The target, a RelE/ParE family toxin of a type II toxin-antitoxin system from a Gammaproteobacteria bacterium, offers a helical surface where valines and tyrosines lie among acidic side chains. A binder has to cover the nonpolar parts while leaving the carboxylates either solvated or paired. All structures and binding effects here are computed, and none has been tested experimentally.

Target sequence: MSVEWEPSATAELVEHVVDYAERYDPVVAYRIYDDVRERAEILDDQPRLGRPGRVRGTREFVVTGTPFILVYQVESSTVRMLRVLHGHQQWPSD

Starting nanobody: DVQLVESGGGLVQPGGSLRLSCAASESISSFPLMAWYRQGPGEQRELVAVISSGGRASYADSVKGRFTISRDNAKNMVYLLMSNLRPEDTAVYYCNRGYNGPWGQGTQVTVSS

Modelled complex:
Amino acid sequence: MSVEWEPSATAELVEHVVDYAERYDPVVAYRIYDDVRERAEILDDQPRLGRPGRVRGTREFVVTGTPFILVYQVESSTVRMLRVLHGHQQWPSD
Amino acid sequence: DVQLVESGGGLVQPGGSLRLSCAASESISSFPLMAWYRQGPGEQRELVAVISSGGRASYADSVKGRFTISRDNAKNMVYLLMSNLRPEDTAVYYCNRGYNGPWGQGTQVTVSS
Repeated sequence: MSVEWEPSATAELVEHVVDYAERYDPVVAYRIYDDVRERAEILDDQPRLGRPGRVRGTREFVVTGTPFILVYQVESSTVRMLRVLHGHQQWPSD
Repeated sequence: DVQLVESGGGLVQPGGSLRLSCAASESISSFPLMAWYRQGPGEQRELVAVISSGGRASYADSVKGRFTISRDNAKNMVYLLMSNLRPEDTAVYYCNRGYNGPWGQGTQVTVSS
């Protein structure tokens, strides 16, 4: 399988990383960015590692060691990253 | 993959300024993050500054207030304006697009009296 990122998911990851860098430490923030990207690649081989998601047809994968959750769906040849949520972020929005 | 070419380094006295440039071989508007790193003699590369595609920037504590990162997506350029340079800023400076991105040859900055 291949892992593909929706532009909105990429944008969310970047904004979370930059927010973390501004609030805390850009070195740690960039390590988290690398970790999230690397962990997402594992889903190519093990697409069902995440639990069934809050939205029907999605799965959610908690990136251990970070405050982030990947929301994705499994297609026939693709694992598609839909969202990157902060652990306390509400989703879907009311 | 993209090629990145750093330039603008040189020898400068303490308190001086330099502007580093990073030219990309393809559009950087598709790169959500661009960064500058540096590597001093016998040290590992360390992050200096990062800028998002939306123009948000963040800096390592050691350079905050002295360095400014910017990007010009239309020209495929990333810049690092360095002010009030100190001997400890002596390093090879690299730009990079993040995760699994390629490294260029870098540009040497030497701060010495």

Numbering runs sequentially along each chain and follows no antibody scheme. The starting nanobody is the first running best, and each design modifies the running best of the moment.

## Design 1: positions 30 and 99

The binder's replacements are S to G at position 30, which has no stable target contact, and Y to R at position 99 in CDR3, where the tyrosine lies against target D34, R37 and E38. Following them, the complex shows essentially unchanged predicted binding, so neither is kept. R99 rests on D34 and forms a backbone hydrogen bond with it, perhaps offsetting the lost ring contacts.

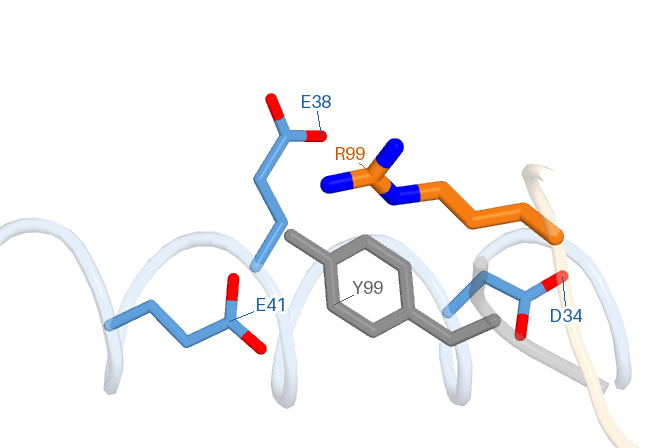
Y to R at position 99 near target D34, E38 and E41, with the old side chain gray, the new one orange and target residues blue. Dashes in these pictures mark polar contacts in a single prediction; some don't hold up in repeat predictions, and the text doesn't count them.

## Design 2: positions 52 and 99

This design changes S to L at position 52 in CDR2, which grazes target V14 and V18, and Y to A at position 99, removing the ring beside target D34, R37 and E38. Predicted binding drops, and both are discarded. The model cannot place this binder reliably. Alanine may be too short to cover the helix, or leucine too bulky for its spot.

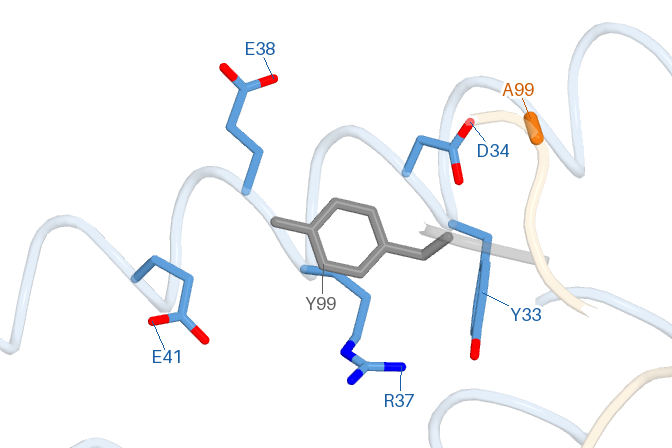
Y to A at position 99, overlaid on the earlier pose with target D34, R37 and E38.

## Design 3: positions 33 and 99

L to F at position 33 in CDR1, which touches target Y30 and Y33, accompanies Y to K at position 99, beside target D34, R37 and E38. The variant is predicted to engage the target about as strongly as the running best, which stays. F33 keeps both tyrosines and adds target V17, A21 and A29, while K99 holds only D34. Wider nonpolar coverage may balance narrower CDR3 contact.

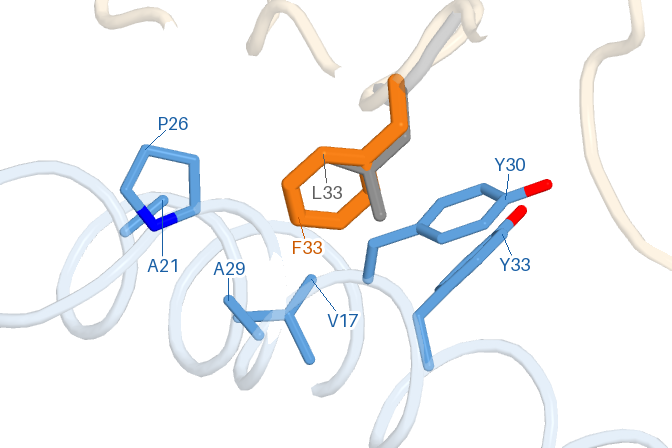
L to F at position 33 among target V17, A21, Y30 and Y33.

## Design 4: positions 32 and 59

Here the binder takes P to L at position 32, which sits against target T10 and V14, and Y to K at position 59, which skims target P26. The complex shows impaired predicted binding, and the pair is dropped. No dependable geometry emerges. Proline restricts the backbone, so losing it could loosen CDR1, although the lysine may also contribute.

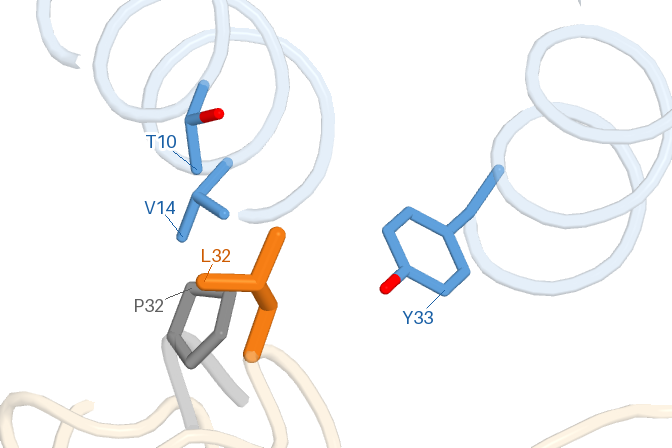
P to L at position 32 near target T10, V14 and Y33.

## Design 5: positions 34 and 57

The replacements are M to Y at position 34, without lasting target contact, and A to M at position 57, at the fringe of target E22. Predicted binding falls, so neither carries forward. The binding mode is uncertain, and the old contacts do not explain the loss. Position 34 usually faces a nanobody's core, where tyrosine might disturb the fold.

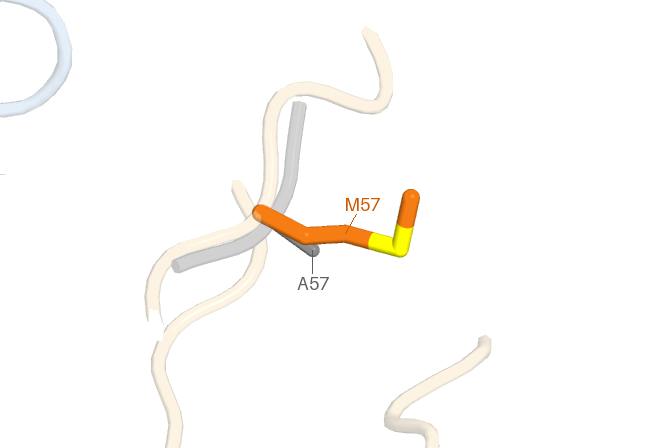
A to M at position 57, overlaid on the earlier pose, with no target residue close enough to draw.

## Design 6: positions 52, 56 and 59

CDR2 receives S to Q at position 52, R to G at position 56 and Y to I at position 59. S52 lightly touches target V14 and V18, and Y59 target P26, while R56 lies on target V18 and forms salt bridges with D19 and E22. The variant is expected to engage the target less strongly than the running best and is set aside. Its placement is unresolved. Losing the arginine's charge pairing is a plausible cause, though not an isolated one.

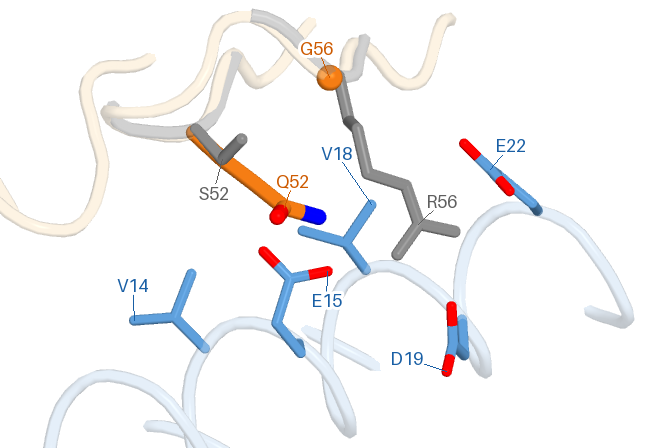
R to G at position 56 and S to Q at position 52, overlaid on the earlier pose with target V14, V18, D19 and E22.

## Design 7: positions 33, 52 and 59

L to E at position 33, against target Y30 and Y33, comes with S to I at position 52 and Y to S at position 59, marginal contacts of target V14 and V18 and of P26, respectively. The complex shows severely impaired predicted binding, and none is retained. There is no trustworthy pose to inspect, but burying a carboxylate against aromatic rings on an acidic target is likely to be costly.

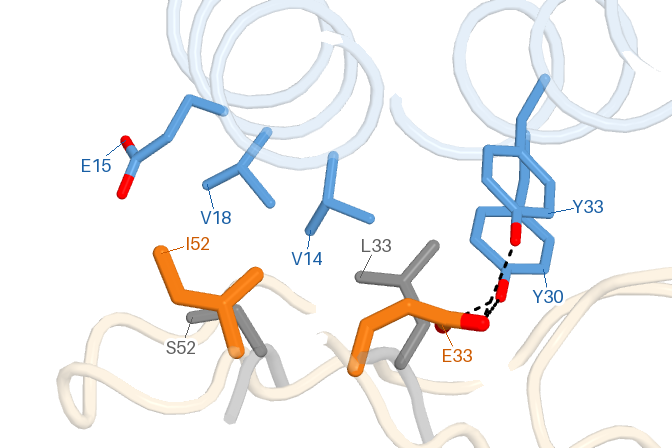
L to E at position 33 and S to I at position 52 near target V14, V18, Y30 and Y33.

## Design 8: positions 33 and 59

This design has L to K at position 33, again beside target Y30 and Y33, and Y to G at position 59, at the edge of target P26. Predicted binding drops steeply, leaving the running best in place. The model settles on no clear arrangement. Both charges at position 33 accompany large losses, suggesting a need for a nonpolar side chain, although both designs also lose Y59.

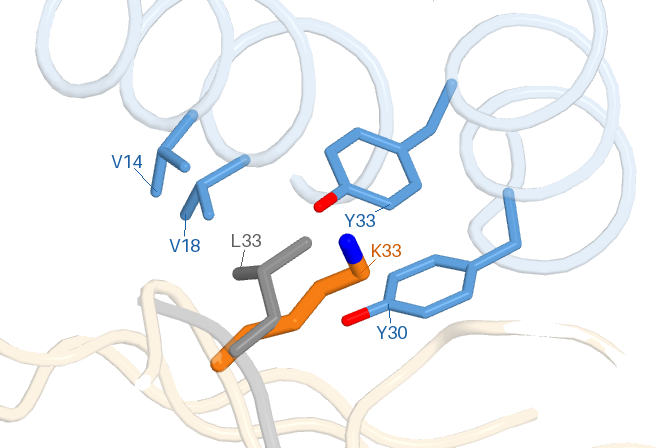
L to K at position 33, overlaid on the earlier pose with target V14, Y30 and Y33.

## Design 9: positions 58 and 99

S to F at position 58 replaces a CDR2 serine that touches target A21 and hydrogen bonds to its backbone. Y to R at position 99 replaces the ring against target D34, R37 and E38. The variant is predicted to engage the target more strongly and becomes the running best.

The pose shifts. F58 spreads over target V17, V18, A21, P26 and Y30, and R99 adds salt bridges with target D35 and E38 to its backbone hydrogen bond with D34. Since R99 brings no gain in design 1, the phenylalanine may both bury nonpolar surface and position the arginine for pairing.

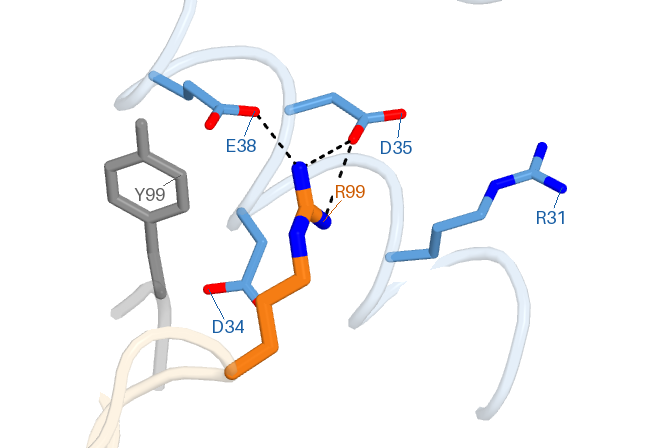
Y to R at position 99 beside target D34, D35 and E38.

## Design 10: positions 33 and 52

The replacements are L to I at position 33, now touching target V14, Y30 and Y33, and S to G at position 52, which brushes target V14. The complex shows greatly impaired predicted binding, and both are rejected. Its geometry is unreliable. Isoleucine branches close to the backbone and may fit poorly despite being nonpolar, or glycine may loosen CDR2.

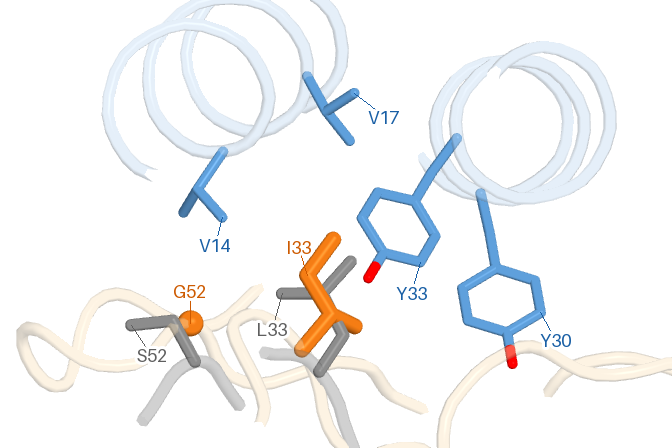
L to I at position 33 and S to G at position 52 near target V14, Y30 and Y33.

## Design 11: positions 32, 58 and 99

The binder takes P to F at position 32, against target T10 and Y33; F to A at position 58, over the patch around target V17, A21 and P26; and R to K at position 99, paired with target D35 and E38. Predicted binding drops sharply, so all are discarded. F32 retains only T10, A58 reaches only target A21 and E22, and K99 keeps target D34 but loses the salt bridges. Losses in every loop probably outweigh the new contacts made elsewhere.

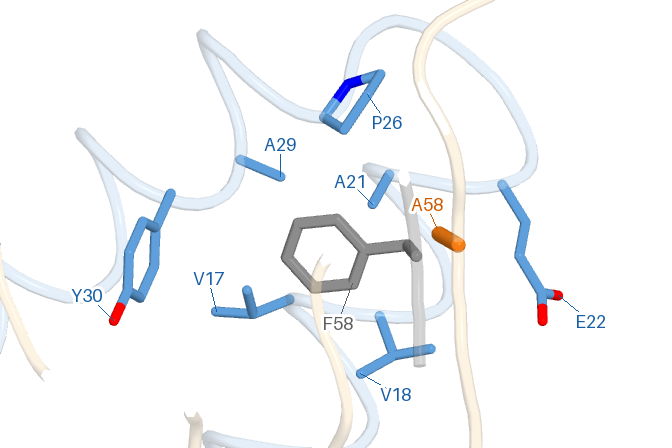
F to A at position 58 with target V17, V18, A21, P26 and Y30.

## Design 12: positions 54 and 101

G to D at position 54 in CDR2 joins G to A at position 101 in CDR3. Neither glycine has a persistent target contact. The variant is predicted to engage the target more strongly, and both replacements enter the running best. Neither new residue makes steady contact, and binder R56 loses its salt bridge with target E22, so contacts do not explain the gain. Replacing glycines may stiffen the loops.

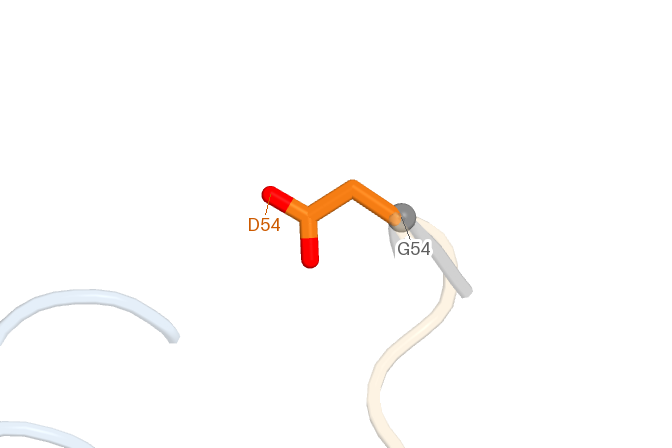
G to D at position 54, with no target residue near enough to show.

## Design 13: positions 32 and 58

P to I at position 32, beside target T10 and Y33, is paired with F to A at position 58, removing the ring from the patch around target V17, A21 and P26. The complex shows much weaker predicted binding, and the running best stands. I32 keeps the proline's partners and adds target L13, but A58 touches only A21, and binder L33 loses target V14. With R99 retained this time, suspicion falls on the uncovered patch, though the proline is also gone.

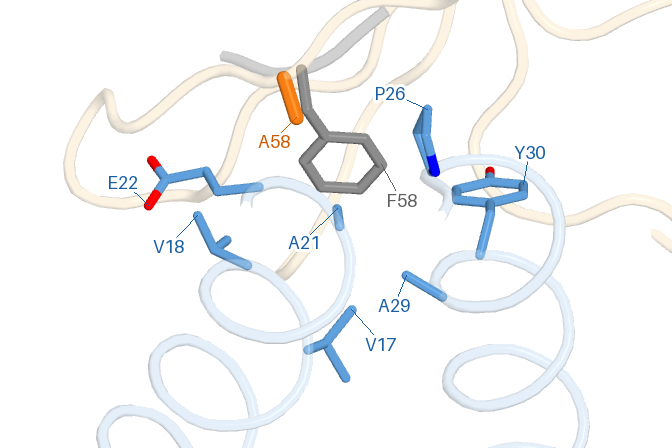
F to A at position 58 facing target V17, A21, P26 and Y30.

## Design 14: positions 32, 58 and 96

The replacements are P to F at position 32, against target T10 and Y33; F to L at position 58, on the patch around target A21; and N to L at position 96, in glancing contact with target Y30. Predicted binding falls a long way, and none is kept. No credible pose results. Leucine may be a poor substitute for a flat ring, but the other changes confound that reading.

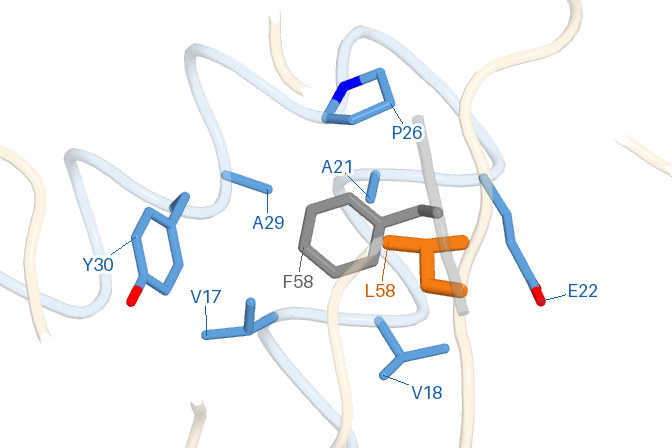
F to L at position 58 near target V17, A21, P26 and Y30.

## Design 15: positions 59 and 96

Y to F at position 59 and N to S at position 96 alter residues that only skim target P26 and Y30, respectively. The variant is predicted to engage the target about as strongly as the running best and is not adopted. Both light contacts persist, suggesting that the tyrosine's hydroxyl and the asparagine's amide are dispensable.

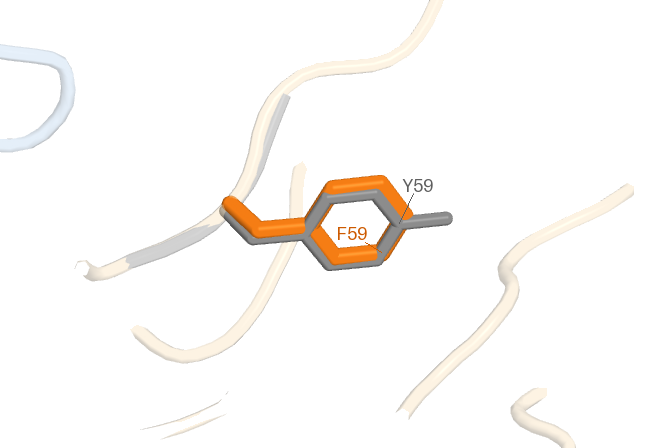
Y to F at position 59, with no target residue within drawing range.

## Design 16: positions 31, 52 and 98

The binder takes F to I at position 31, without stable target contact; S to T at position 52, grazing target V14; and G to S at position 98, grazing target Y30 and D34. The complex shows improved predicted binding, and this becomes the running best.

T52 now sits against V14, while I31 and S98 change little in contact. Target Y30 gains a hydrogen bond from binder Y37 and a backbone hydrogen bond with binder R97, but loses contact with F58. Threonine may add useful bulk while keeping serine's hydroxyl, though no replacement can be credited alone.

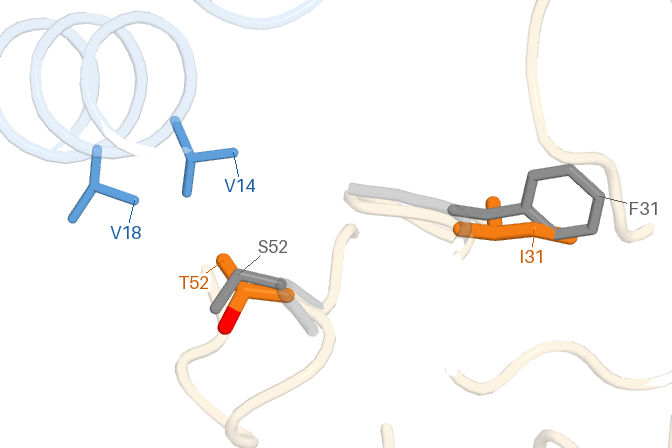
S to T at position 52 and F to I at position 31, with target V14 and V18.

## What the target asks of a binder

Design 16 is the best overall, with a confidently modelled interface and far better predicted binding than the start. It carries the replacements from designs 9, 12 and 16.

Final nanobody: DVQLVESGGGLVQPGGSLRLSCAASESISSIPLMAWYRQGPGEQRELVAVITSDGRAFYADSVKGRFTISRDNAKNMVYLLMSNLRPEDTAVYYCNRSRNAPWGQGTQVTVSS

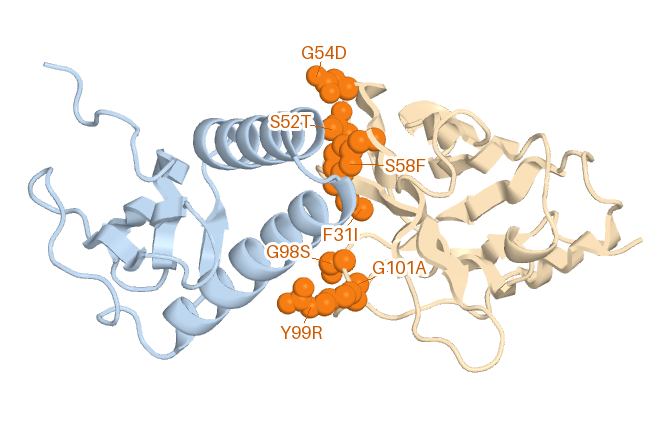
The whole final complex, with the target pale blue, the binder pale orange and side chains that differ from the start as orange spheres.

The predictions favor a nonpolar center with positive charge at its edges. Target Y30 is the hub, surrounded by binder L33, A35, Y37, L47 and V50. Position 58 suits an aromatic ring over target V17, A21 and P26, position 33 leucine or possibly phenylalanine, position 32 proline, and position 52 a small hydroxyl-bearing residue beside target V14. At the edges, binder R99 pairs with target D34, D35 and E38, and binder R56 with target E15.

The predictions disfavor charge or isoleucine at position 33, shrinking F58, and replacing P32 or R56. Nonaromatic residues at position 59 and leucine, isoleucine, glutamine or glycine at position 52 also appear only in designs predicted to bind less well. Every design combines replacements, so these preferences remain inferences.